Side-chain swaps in a nanobody designed against a bacterial ACT domain-containing protein

Target, a bacterial ACT domain-containing protein: MRITQISIFAENKPGHVTAPFRLLADAQINIRALSLADSKYFGILRMIVSDSKKAAELLKEAGFLVKVTEVVAIQVPDVPGGMAGVMDALNGTSINIEYMYAYPFKAGEKAMLIFRFDDPDAAVRKFQEAGITVVGQEEL

Starting nanobody, numbered sequentially rather than by an antibody scheme: DVQLQESGGGLVQAGGSLRLSCAASGSTFGIIAMGWWRQAPGKEREFVARIDEDGVTYLADSVKGRFTISIDSAENTLALQMNRLKPEDTAVYYCFALLDRVYWGQGTQVTVSS

A model of the two together, with the target as the first chain:
Amino acid sequence: MRITQISIFAENKPGHVTAPFRLLADAQINIRALSLADSKYFGILRMIVSDSKKAAELLKEAGFLVKVTEVVAIQVPDVPGGMAGVMDALNGTSINIEYMYAYPFKAGEKAMLIFRFDDPDAAVRKFQEAGITVVGQEEL
Amino acid sequence: DVQLQESGGGLVQAGGSLRLSCAASGSTFGIIAMGWWRQAPGKEREFVARIDEDGVTYLADSVKGRFTISIDSAENTLALQMNRLKPEDTAVYYCFALLDRVYWGQGTQVTVSS
Repeated sequence: MRITQISIFAENKPGHVTAPFRLLADAQINIRALSLADSKYFGILRMIVSDSKKAAELLKEAGFLVKVTEVVAIQVPDVPGGMAGVMDALNGTSINIEYMYAYPFKAGEKAMLIFRFDDPDAAVRKFQEAGITVVGQEEL
Repeated sequence: DVQLQESGGGLVQAGGSLRLSCAASGSTFGIIAMGWWRQAPGKEREFVARIDEDGVTYLADSVKGRFTISIDSAENTLALQMNRLKPEDTAVYYCFALLDRVYWGQGTQVTVSS
């Protein structure tokens, strides 16, 4: 079970990263989670949005470099040990986390963790075996 | 994972030409852009050229009119034709590819003698 991520690649120039937010807001597209990965040469804005197909189309029409990617999302209780339990589910496997980011749903209750894996099917199986809730696209 | 291998570098006299190639292998489906950056001794890497999946090209002002970028998308092979080379073009040239992250090659040396 996977969800859709939008990635925008921008050269490290002023204003290149902020313009997508205004465009999405004007189209009434909610951002559920985001991460900015800044390399010395490119800024990479990764987002989970309410309408990924519409968002990707609008961003491409506006001239952004856009990649649509499937990622794995899980719910974790926002309590001590919650993240450790997630990492324990992957312990002893050869599954590689290429990147991850988090977004709180409600302060003190739940967080959403978003992962890019080299083997996402194996990761989902391990999470489900550990009783960890895997988030589907419709649950966003 | 994507692997990038550059070739075609070398020593050339000012005014001469070189053609760089970059072969992409591995999980290359869905590359949205490929291109070149370069790094001269003691300087930071700088953008040289990019070609998007639609075939649209972008070149740095310093190389416009002298460099041409192209791609054979069936073979995922990128080329940079460098004409009227100048000593200031001397650098290590790095190929890059954009998917869900940026992949880099190991670089190929270009040296332009006066």

All structures and binding outcomes were computational predictions, and none was measured.

The first variant carried D52P in CDR2, where D52 only grazed target L65. The swap seemed inconsequential for predicted binding, and the starting design remained the parent. Proline likewise grazed L65, and a new contact between binder I32 and target V66 brought no evident benefit.

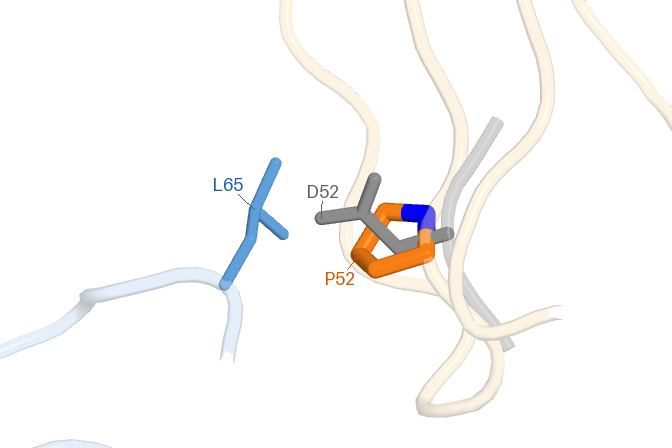
D52P beside target L65, with the old side chain gray, the new one orange and target residues blue. Here and below, any dashes link polar atoms that lie close in one sampled model; the description keeps to bonds found in a majority of the models.

R50S was paired with D52G. Binder R50 had formed a salt bridge with target E11 and rested against target L65. The pair was predicted to leave a far poorer binder than the parent. No reliable pose emerged, though such small residues plausibly left L65 uncovered.

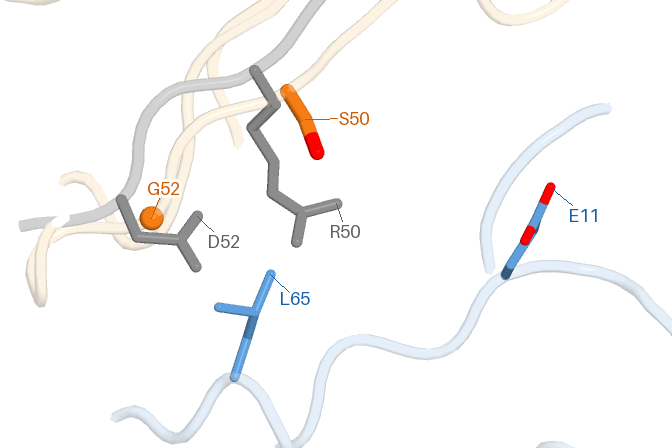
R50S and D52G with target E11 and L65.

R50L and D52Y were combined with F96V and L99W in CDR3, where F96 lay against target F42 and L99 brushed target F9 and K67. This variant looked like a worse binder than the parent in the prediction. Its placement was uncertain, and no single swap could be blamed.

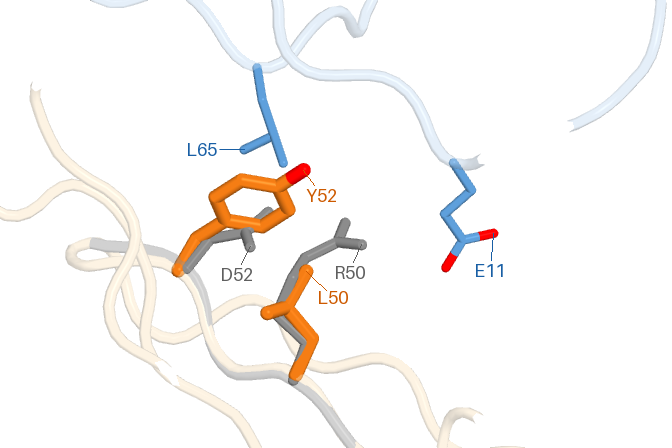
D52Y and R50L, overlaid on the parent's pose, with target E11 and L65.

R50K came with D100Y. Binder D100 had formed a salt bridge with target R116 and a backbone hydrogen bond to target R46, but sat near the like-charged target E98. Together the swaps seemed neutral for predicted binding, and the parent was kept. K50 retained L65 but lost E11, while Y100 kept the backbone bond, hydrogen-bonded to E98 and leaned on E98 and R116. Relieved repulsion and new packing may have offset the lost salt bridges.

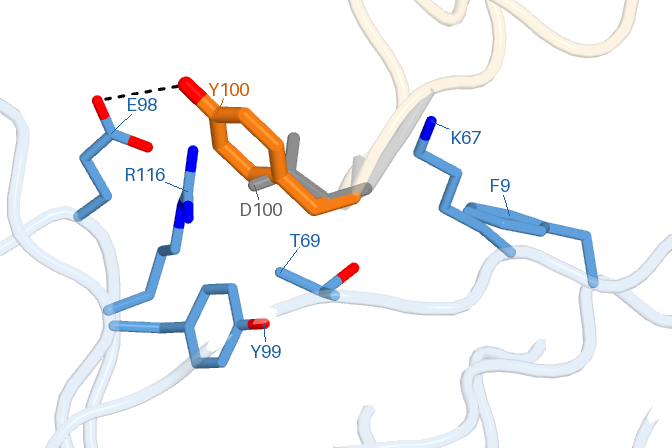
D100Y with target F9, K67, T69, E98, Y99 and R116.

D52R alone replaced the aspartate that grazed target L65. It was predicted to give a better binder and became the parent. R52 lay against L65 and hydrogen-bonded to the backbone of target K60, probably exploiting a reach that aspartate and proline lacked. Binder I32 also met target V66, but that had occurred in neutral variants too.

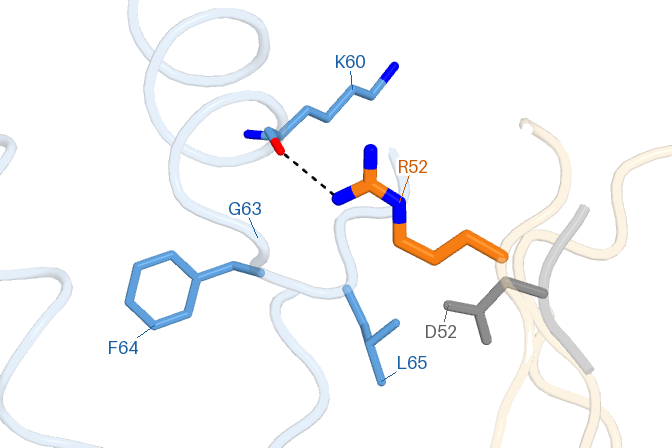
D52R with target K60, G63, F64 and L65.

R101K altered a CDR3 arginine that skimmed target F9 and I44. The modelled variant looked neither better nor worse than the parent and was dropped. Lysine skimmed only F9, suggesting that neither cation contributed much.

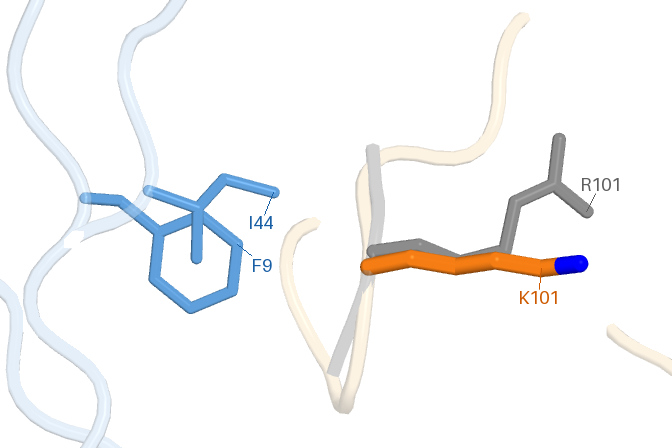
R101K with target F9 and I44.

The next variant combined A33L, Y58S, F96I and L98R. Binder A33 and Y58 had lightly touched target L65 and K13, respectively, while F96 contacted target F42 and L98 nestled among target F9, F42 and L65. The set seemed strongly unfavorable to predicted binding. No dependable pose was found. Burying a charge in that hydrophobic patch was a plausible but untested cause.

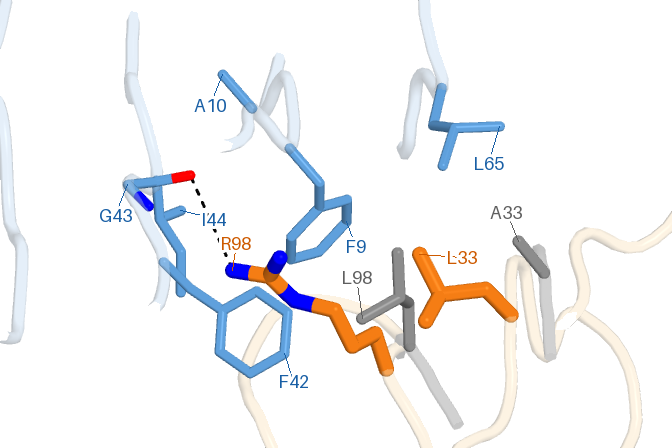
L98R and A33L with target F9, A10, F42, G43, I44 and L65.

L98I and L99D changed that nestled leucine and its neighbor, which brushed target F9 and K67. The pair was predicted to improve binding and was carried forward. D99 formed a salt bridge with K67, the likeliest source of the gain, although the swaps were not separated. I98 kept F9 and F42 but lost L65, which binder A33 picked up, and binder I32 left F9.

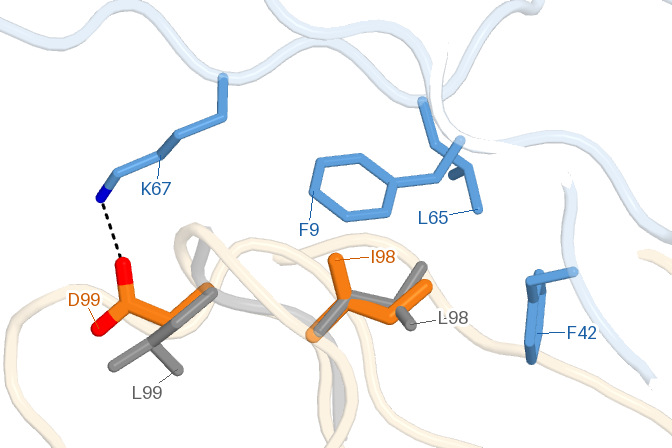
L98I and L99D with target F9, F42, L65 and K67.

G30P and D100G followed. The backbone of G30, in CDR1, had hydrogen-bonded to target K67, and D100 now engaged target T69 and Y99 as well as R46 and R116. The variant looked like a worse predicted binder than the parent. Both new residues barely reached the target, binder D99 lost its salt bridge, and binder I32 traded target L65 and V66 for F9. Proline has no amide hydrogen and glycine no side chain, so either could have loosened this polar network.

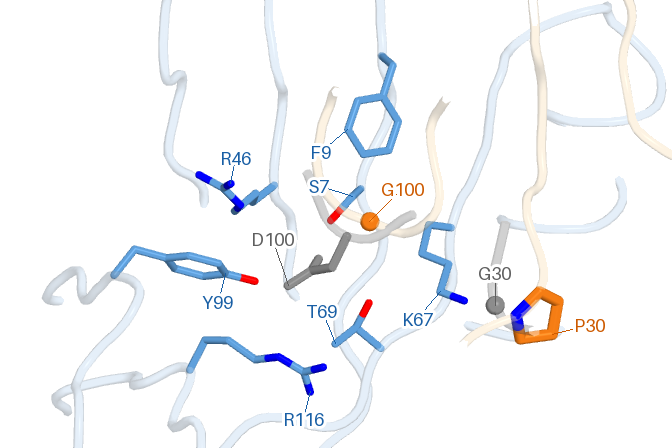
D100G and G30P with target S7, F9, R46, K67, T69, Y99 and R116.

F29S, Y58K, I98L and R101D were made together. Binder F29 had no stable contact, Y58 hydrogen-bonded to target K13, I98 touched target F9 and F42, and R101 skimmed F9. The combination seemed favorable to predicted binding and became the parent. K58 formed a salt bridge with target E11, the restored L98 regained target L65, and D101 hydrogen-bonded to target S39, while S29 stayed unengaged. These gains apparently outweighed the contacts that binder A33 and W37 lost with L65 and F42, but no swap earned individual credit.

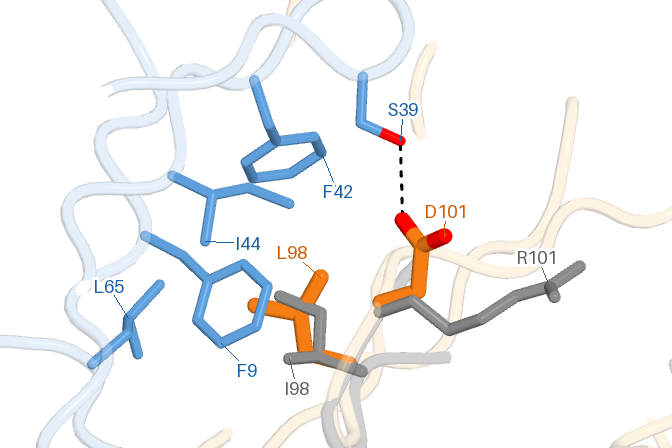
I98L and R101D with target F9, S39, F42, I44 and L65.

L98S alone replaced the leucine among target F9, F42 and L65. It was predicted to leave a far poorer binder than the parent. Serine reached only F9, and binder D99 lost target K67. A new salt bridge from binder D101 to target R46 did not compensate, suggesting that hydrophobic bulk at position 98 anchored the loop.

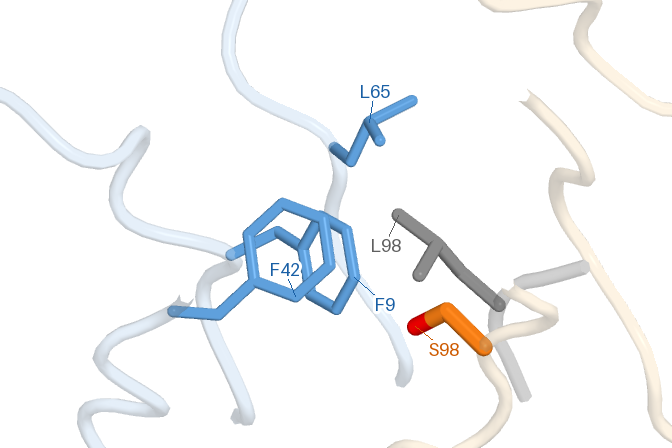
L98S with target F9, F42 and L65.

G30W, I32W and A33F were joined by D99S. Binder G30 and D99 had held target K67, I32 spanned target F9, L65, V66 and K67, and A33 grazed L65. The modelled variant looked much worse than the parent. The pose shifted, with W30 against target R116, W32 on L65, V66 and K67, and F33 on F9 and L65. S99 made no steady contact, and binder L98 left target F42. Crowding in CDR1 and the missing salt bridge may both have contributed.

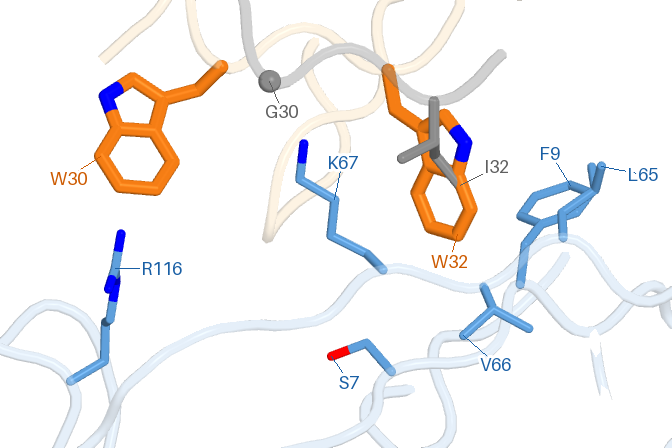
I32W and G30W with target S7, F9, L65, V66, K67 and R116.

R50W, K58R, D100Y and V102F replaced the binder's salt-bridge partners for target E11 and R116, along with a valine against target F9 and F42. The set seemed unfavorable to predicted binding. W50 kept target L65, R58 made no lasting contact, Y100 rested on target K67, T69 and R116 without hydrogen bonds, and F102 additionally reached target I44. Packing apparently failed to replace the polar contacts, although D100Y had been tolerated earlier alongside R50K.

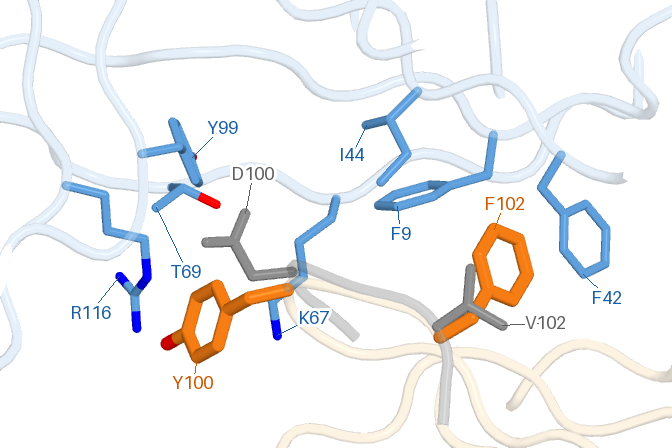
D100Y and V102F with target F9, F42, I44, K67, T69, Y99 and R116.

D99Y alone replaced the aspartate paired with target K67. It was predicted to give a poorer binder than the parent. The tyrosine lay against K67 without a salt bridge, and binder F47 lost contact with target E11. This supported a preference for negative charge at position 99.

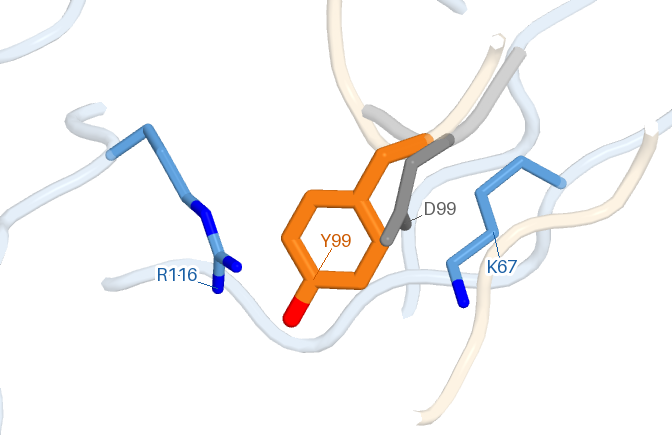
D99Y with target K67 and R116.

G30R and I32T changed the glycine bonded to target K67 and the isoleucine spanning target F9, L65, V66 and K67. The variant looked like a worse binder than the parent in the prediction. R30 preserved the backbone bond, whereas T32 exchanged the isoleucine's packing for a hydrogen bond to the V66 backbone. Lost hydrophobic coverage was a likely cause, though not isolated.

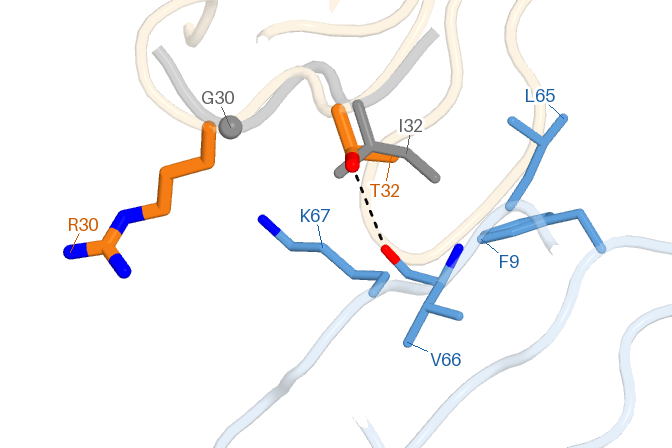
I32T and G30R with target F9, L65, V66 and K67.

The best design overall carried F29S, D52R, Y58K, L99D and R101D. It was predicted to bind far better than the start, with moderate confidence in the modelled interface.

Final nanobody: DVQLQESGGGLVQAGGSLRLSCAASGSTSGIIAMGWWRQAPGKEREFVARIREDGVTKLADSVKGRFTISIDSAENTLALQMNRLKPEDTAVYYCFALDDDVYWGQGTQVTVSS

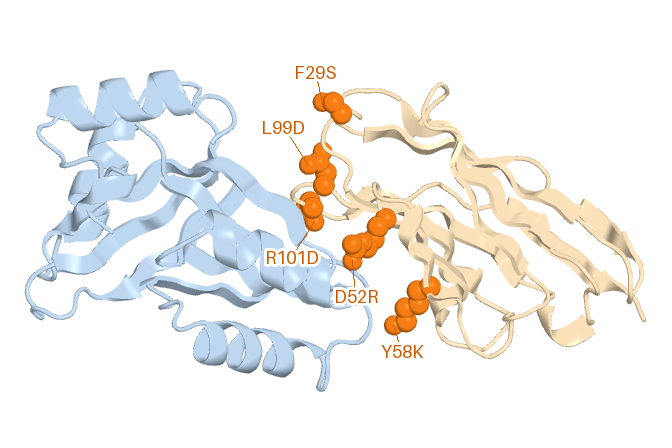
The final complex, with the target pale blue, the binder pale orange and side chains that differ from the start as orange spheres.

The predictions favored hydrophobic cover for target F9, F42 and L65, supplied chiefly by binder L98 and I32 with F96 and V102, while framework W37, R45 and W104 lay against target Y41. Around this core they favored arginine at binder position 52 to reach the target K60 backbone, and aspartate at 99 to pair with target K67. The best design also offered R50 and K58 to target E11, D100 to target R116, D101 to target S39 and the G30 backbone to target K67, although their individual value was not established. The predictions argued against a small polar residue at binder position 98 and the loss of charge at 99. Less certainly, since these swaps came in groups, they disfavored crowding CDR1 with aromatics, making position 32 polar, and stripping the side chains at 50 and 52 or at 100.